Shaping a nanobody against Hcp

Our starting design is a nanobody of 123 residues, and it has no reliably modelled way of sitting on its target. That target is Hcp, the tube protein of a type VI secretion system, from a Pyrinomonadaceae bacterium.

Here is the target: MADAFLKIEGGPDGESTDGAHPSWMEILSFSWGVSQQTAGSVSSQGSLSASRADFQNFSFSKLMDKASSVLLQDCASGKHYGKATVQMHRAGETKELYQEYVFTDVMLTNYSIGGSEGGGIPVESATFAYGKVEWKYIPTKVAGGKGTGEVPGSWDLTKNAKS

And here is the starting nanobody: QVQLQESGGGLVQAGGSLRLTCALSERILSNMRLGWFRQPPGKEREFVASLYVTPDRTHYTDSVKGRFTISRDNAENTLYLQMNSLKTEDTAVYYCAATILDPNSPDTKFKYWGQGTQVTVSS

Co-folded model of the target and the binder:
């Protein structure tokens, strides 16, 4: 599994010391996706039709760090952020970036924290909503090649359309 | 359904060293938390050490800090506990444990457990 990092513009710094992600938040796990509902009845033509795409909020877990107090406060107050960026890197020495998400018009909708048997630094779970998302997959580079072949996508939730 | 199997226990004299091994039935995933617990004779099971696979962060109970080291080998799907400077108080059945973290919950409670291996430290 590759390393994952989160940065929220105008939000708190984390404690990452990674050279490419100084002060980013380190993510342990995340969940995100989209579903499409179809019309509830078969038309006279016998086919299904699309309705509105349902994009999930972005959920993630991390260890408690210096960002935690600010995330709690900002969730409670309903603070809006302009942008949040998630970057995922391949395991190994090169740690190449392979997936990026950029979320626009971001607001935390959940923050929770837990501990369990065995002590250690608490784990926290947080979720944010957004108005727009852009994603891209970056294939492994071949020797001498450039970062060509990126596979991008986007969705503007306020327009129910790609952007 | 992660299955765990400990090995490497045995009898050792105080001051000695022992390395416990825990084989996992599946790949060690980046979103796992792994750990070691022990149950001394006549006492409840207690925490010894844990790690988050990513970002490879470890934690130890105070009584073993500086003497025990938790580590893993992803290629071998194996968790280790290196126990140095052993004391008679370290005598216990040692268990390895694992859980898969859920981004929608802060719950880190260990869900999967091995059968245990006996470590006996003689004076």
């Amino acid at each position: 599994m590759a390393d994952a990092f989160l940065k929220i513009e105008g939000g708190p710094d984390g404690e990452s010391t990674d050279g490419a992600h100084p002060s980013w938040m380190e993510i342990l796990s995340f969940s995100w996706g989209v579903s499409q509902q179809t019309a509830g009845s078969v038309s006279s033509q016998g086919s299904l039709s699309a309705s509105r795409a349902d994009f999930q909020n972005f959920s993630f877990s991390k260890l408690m760090d210096k960002a935690s107090s600010v995330l709690l406060q900002d969730c409670a107050s309903g603070k809006h952020y302009g942008k949040a960026t998630v970057q995922m890197h391949r395991a190994g020495e090169t740690k190449e970036l392979y997936q990026e998400y950029v979320f626009t018009d971001v607001m935390l909708t959940n923050y929770s924290i837990g501990g369990s048997e065995g002590g250690g630094i608490p784990v926290e779970s947080a979720t944010f909503a957004y108005g727009k998302v852009e994603w891209k997959y970056i294939p492994t580079k071949v020797a001498g090649g450039k970062g060509t072949g990126e596979v991008p996508g986007s969705w503007d939730l306020t327009k129910n359309a790609k952007s | 359904q992660v299955q765990l199997q400990e090995s490497g226990g045995g009898l050792v004299q105080a001051g000695g060293s022992l390395r416990l091994t825990c084989a996992l039935s599946e790949r060690i995933l980046s979103n796992m938390r792994l750990g070691w617990f022990r149950q001394p004779p006549g006492k409840e099971r207690e925490f010894v050490a844990s790690l988050y696979v990513t970002p490879d962060r470890t934690h130890y109970t105070d009584s073993v800090k500086g003497r025990f080291t938790i580590s893993r080998d992803n290629a071998e799907n194996t968790l280790y506990l290196q126990m140095n400077s052993l004391k008679t108080e370290d005598t216990a059945v040692y268990y390895c444990a694992a859980t898969i973290l859920d981004p929608n919950s802060p719950d880190t409670k260990f869900k999967y457990w091995g059968q245990g291996t006996q470590v006996t430290v003689s004076s």

Residues are numbered sequentially along each chain, without an antibody numbering scheme. Every structure and every rise or fall in binding comes from computation, and none has been checked by measurement. Mutations are always in the nanobody, and each candidate is built on and compared with the baseline, the best design so far.

We begin in CDR2 with Y52->G, which is expected to be a weaker binder. An aromatic side chain disappears and the backbone gains freedom, but neither version settles on Hcp, so there are no contacts to explain the result.

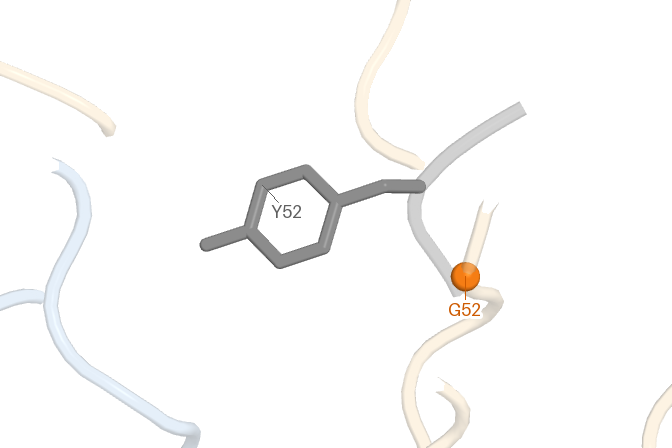
Y52->G, with the old binder laid onto the new pose and no target residue near enough to draw; close-ups show old side chains in gray, new ones in orange and target residues in blue. These views use one predicted model apiece and draw its polar contacts as dashes; only those that persist from model to model count as bonds in the text.

In CDR3, P103->K/F110->S is also expected to bind more weakly. A rigid proline becomes flexible and charged, and an aromatic residue becomes small and polar. The placement stays uncertain, and we cannot separate the two effects.

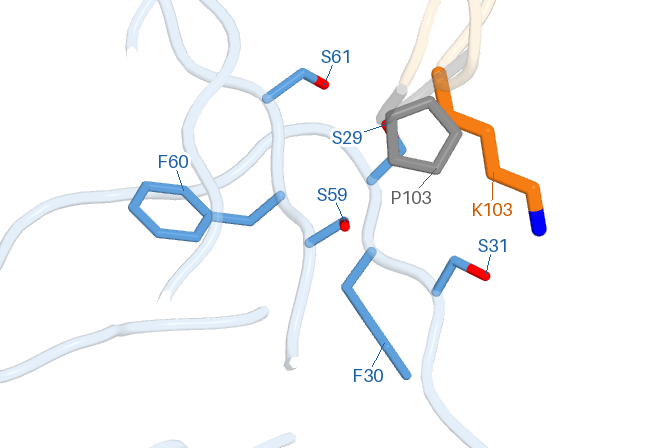
P103->K, with target S29, F30, S31, S59, F60 and S61.

S30->Y/P103->I gives a weaker predicted binder. It adds bulk to both CDR1 and CDR3, yet no dependable interface emerges.

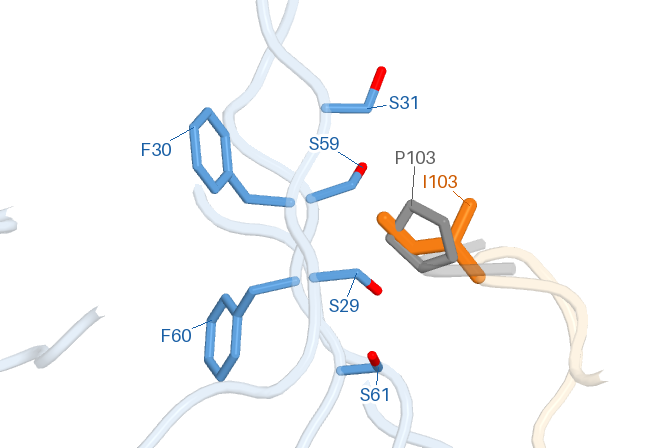
P103->I, with target S29 to S31 and S59 to S61.

With S50->N/F110->L, the expectation is again weaker binding. CDR2 gains an amide and CDR3 loses a ring, but without a trustworthy pose the reason stays open.

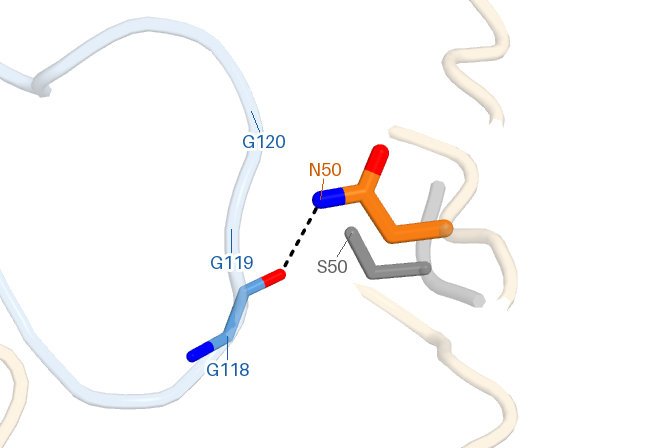
S50->N, with target G118, G119 and G120.

Next is R57->Y in CDR2, which is expected to be a much stronger binder. The nanobody now takes a defined position. Y57 lies against target L63 and I121 and forms a hydrogen bond with the I121 backbone. Tyrosine plausibly suits this spot because its ring can cover hydrophobic side chains while it still offers a polar group. This becomes the baseline.

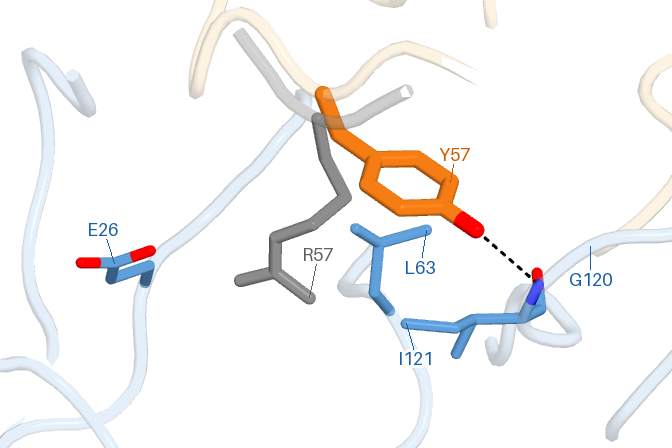
R57->Y, with target E26, L63, G120 and I121.

H59->Y/P103->I is expected to be a much weaker binder. In the baseline, the nanobody's H59 rests on target G119 and G120 and hydrogen-bonds to the backbone of G118 and G120. Its P103 nestles against target strand residues S29 to S31, S59 and F60, with a backbone hydrogen bond to S125. With both replaced, the pose is no longer reliable. Either fit may depend on a compact ring.

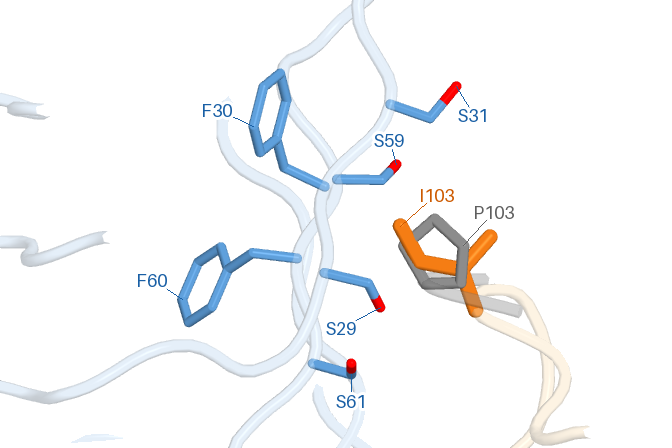
P103->I, shown with target S29, F30, S31, S59, F60 and S61.

For T108->P/F110->L, we expect a weaker binder. P108 extends the threonine's contact with target V123 to G114, G115 and S116. But the backbone hydrogen bond from position 110 to target E117 goes, as do those from Y57 to target I121 and from S105 to target S125. The added packing apparently does not make up for the disturbance.

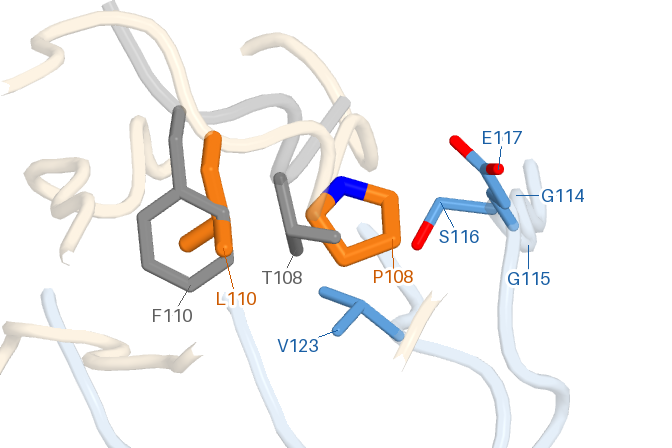
T108->P/F110->L, with target G114 to E117 and V123.

Y57->T alone is expected to be a far weaker binder. Threonine only grazes target I121, giving up the L63 contact and the backbone hydrogen bond, and the nanobody's H59 loses its bond to target G118. A hydroxyl on a short side chain is evidently not enough, which suggests that the ring's reach and surface matter.

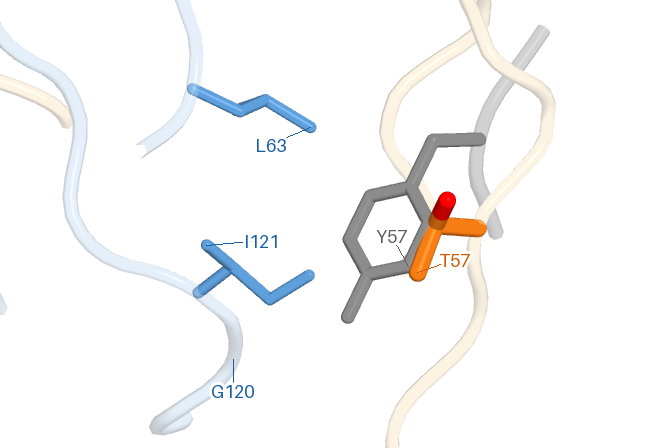
Y57->T, with target L63, G120 and I121.

L101->M/P106->V, both in CDR3, is expected to be a stronger binder. M101 touches target L28 just as leucine did. V106 keeps the proline's contacts with target S112, I113, G114 and E124 and adds V123 and S125, while the nanobody's T54 now reaches target L28. A branched hydrophobic side chain may fill this strand surface better, though the gain belongs to the pair. We carry both forward.

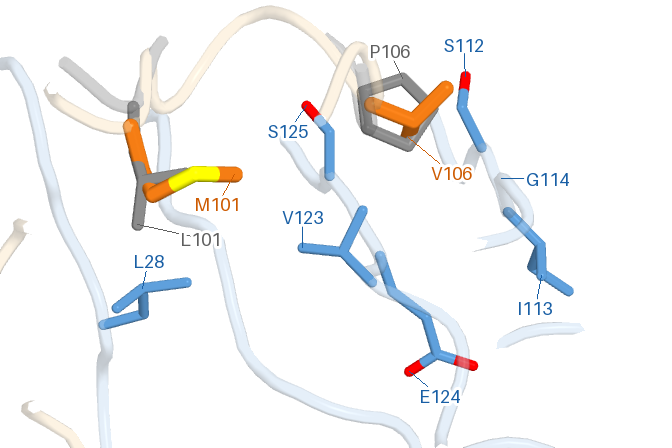
L101->M/P106->V, with target L28, S112 to G114 and V123 to S125.

Y52->L/P103->L yields a much weaker predicted binder. Y52 spanned target L28 and L63 and hydrogen-bonded to S116, whereas leucine keeps only L63. L103 retains the proline's contacts and even adds target S61, but CDR1 loses its packing on target D3 and S29. The missing tyrosine or a less rigid CDR3 could be responsible.

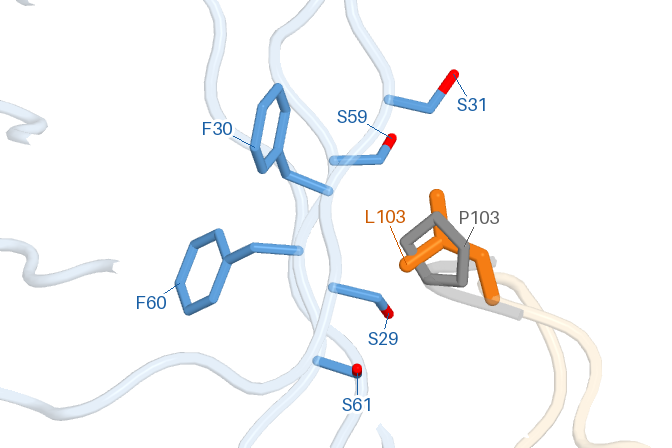
P103->L, with target S29 to S31 and S59 to S61.

D56->Y/Y57->R is expected to be a weaker binder. D56 hardly reached target M1, and Y56 finds no lasting partner. R57 keeps target L63 and forms a salt bridge with E26, but lets go of G120 and I121. The charge pair seems a poor exchange for the tyrosine's hold on that loop.

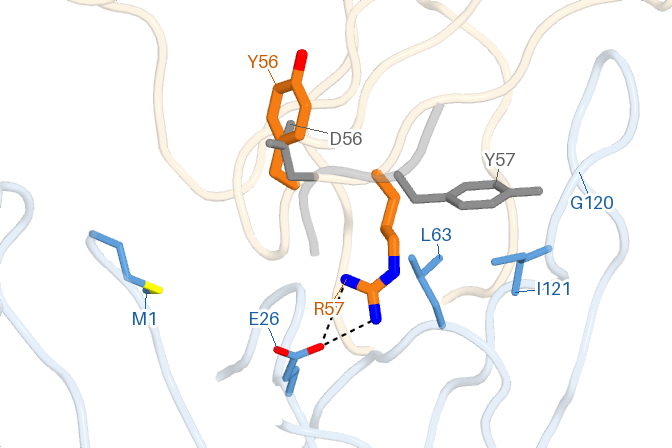
D56->Y/Y57->R, with target M1, E26, L63, G120 and I121.

From M101->F/V106->P, we expect a much weaker binder. F101 keeps target L28 and adds V123 and a backbone hydrogen bond to S29, while P106 loses V123. Over in CDR2, Y52 comes off target L28 and Y57 off target L63. The larger ring may be crowding its neighbours, but the returning proline could also contribute.

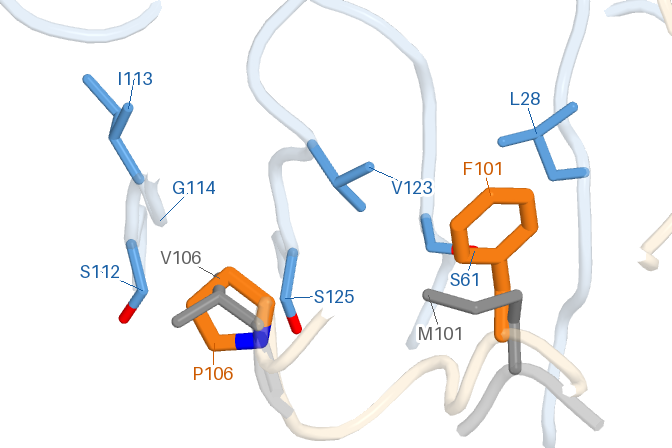
M101->F/V106->P, with target L28, S61, S112 to G114, V123 and S125.

Y52->I/D56->R is likewise expected to be far weaker. Isoleucine holds target L28 but loses L63 and the hydrogen bond to S116, and R56, replacing a marginal aspartate, has no stable contact. So leucine and isoleucine each cover only part of the patch that tyrosine spans, although neither is tested alone.

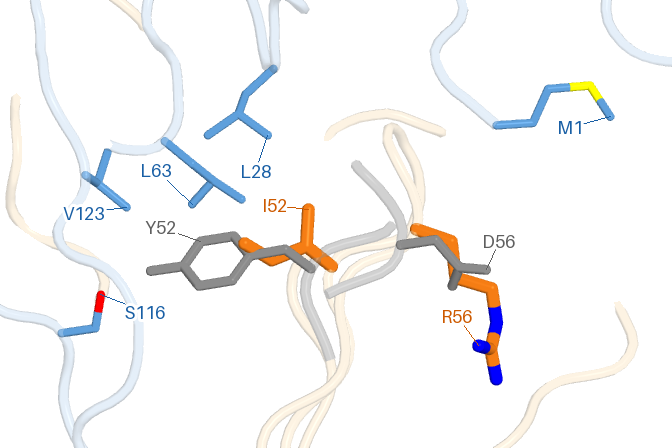
Y52->I/D56->R, with target M1, L28, L63, S116 and V123.

T54->V/V106->P comes out as a much weaker predicted binder. V54 keeps target A2 but loses L28, as does the nanobody's M101, and P106 gives up target V123 and S125. Both candidates that restore this proline fare badly, which points toward valine without isolating its effect.

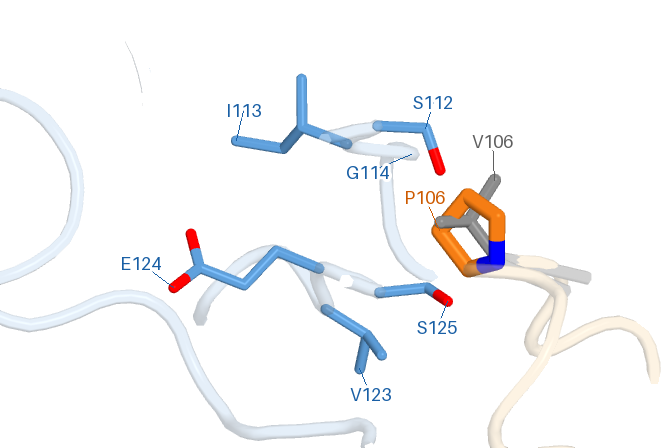
V106->P, with target S112 to G114 and V123 to S125.

T54->F/D56->Y is expected to be a stronger binder. F54 leaves the threonine's partners, target A2 and L28, and lies against D3, F5 and E26, while the neighbouring P55 takes up L28. Like the aspartate before it, Y56 contributes little direct contact. Aromatic packing against F5 is therefore the likelier explanation, though an indirect role for Y56 remains possible. The pair enters the baseline.

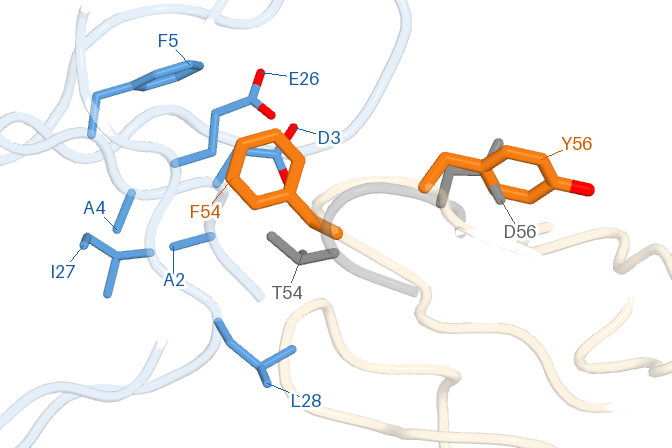
T54->F/D56->Y, with target A2 to F5 and E26 to L28.

S30->Y/H59->T is expected to be a weaker binder. The nanobody's S30 hydrogen-bonded to target D3 and the A2 backbone, while Y30 merely leans on A2. T59 only brushes target G118 to G120, losing the histidine's backbone hydrogen bonds. Both sites seem to need a polar group at the proper distance.

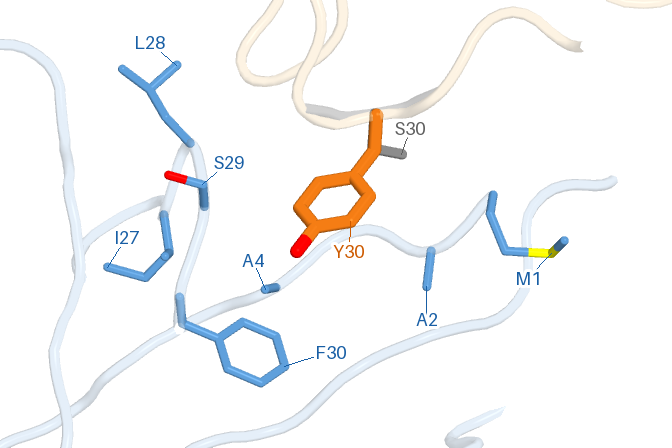
S30->Y, with target M1, A2, A4 and I27 to F30.

The best design overall thus carries T54->F/D56->Y/R57->Y/L101->M/P106->V. It has a confidently modelled interface and is expected to be a much stronger binder than the starting nanobody.

Its sequence is: QVQLQESGGGLVQAGGSLRLTCALSERILSNMRLGWFRQPPGKEREFVASLYVFPYYTHYTDSVKGRFTISRDNAENTLYLQMNSLKTEDTAVYYCAATIMDPNSVDTKFKYWGQGTQVTVSS

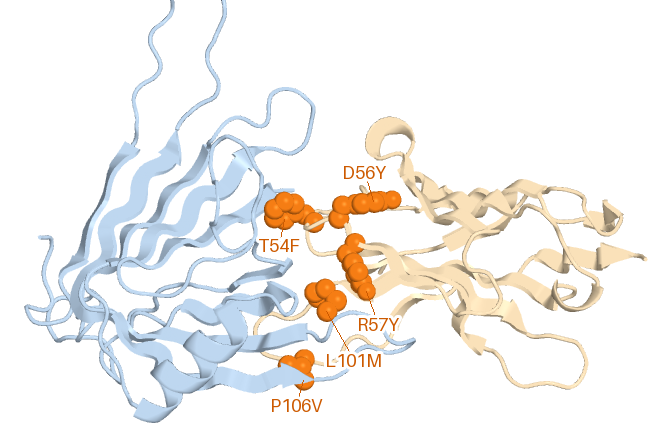
The final complex, with the target in pale blue, the nanobody in pale orange and the side chains that differ from the start as orange spheres.

So what does this target want? The predictions favor aromatic side chains in CDR2. The clearest case is the nanobody's Y57, which covers target L63 and I121 and bonds to the loop backbone. Beside it, they favor Y52 across target L28, L63 and V123, and F54 against target F5. The target's glycine-rich loop exposes its backbone, and the predictions favor meeting it with hydrogen-bonding groups: H59 at G118 and G120, and R33 and T108 at E117, where the backbone of F110 also bonds.

On the target's strands, they favor compact nonpolar residues in CDR3, with P103 over S29 to S31, S59 and F60, and V106 over S112 to G114 and E124. In CDR1, small polar S30 suits target A2 and D3. M101 and Y56 have no steady contact in the final model, so their value is less clear.

The predictions argue against threonine or arginine at nanobody position 57. More tentatively, since these mutations come in pairs, they discourage aliphatic residues at 52, replacing H59 or P103, and returning to proline at 106. Nor do they reward a new contact that comes at the cost of the established ones around it.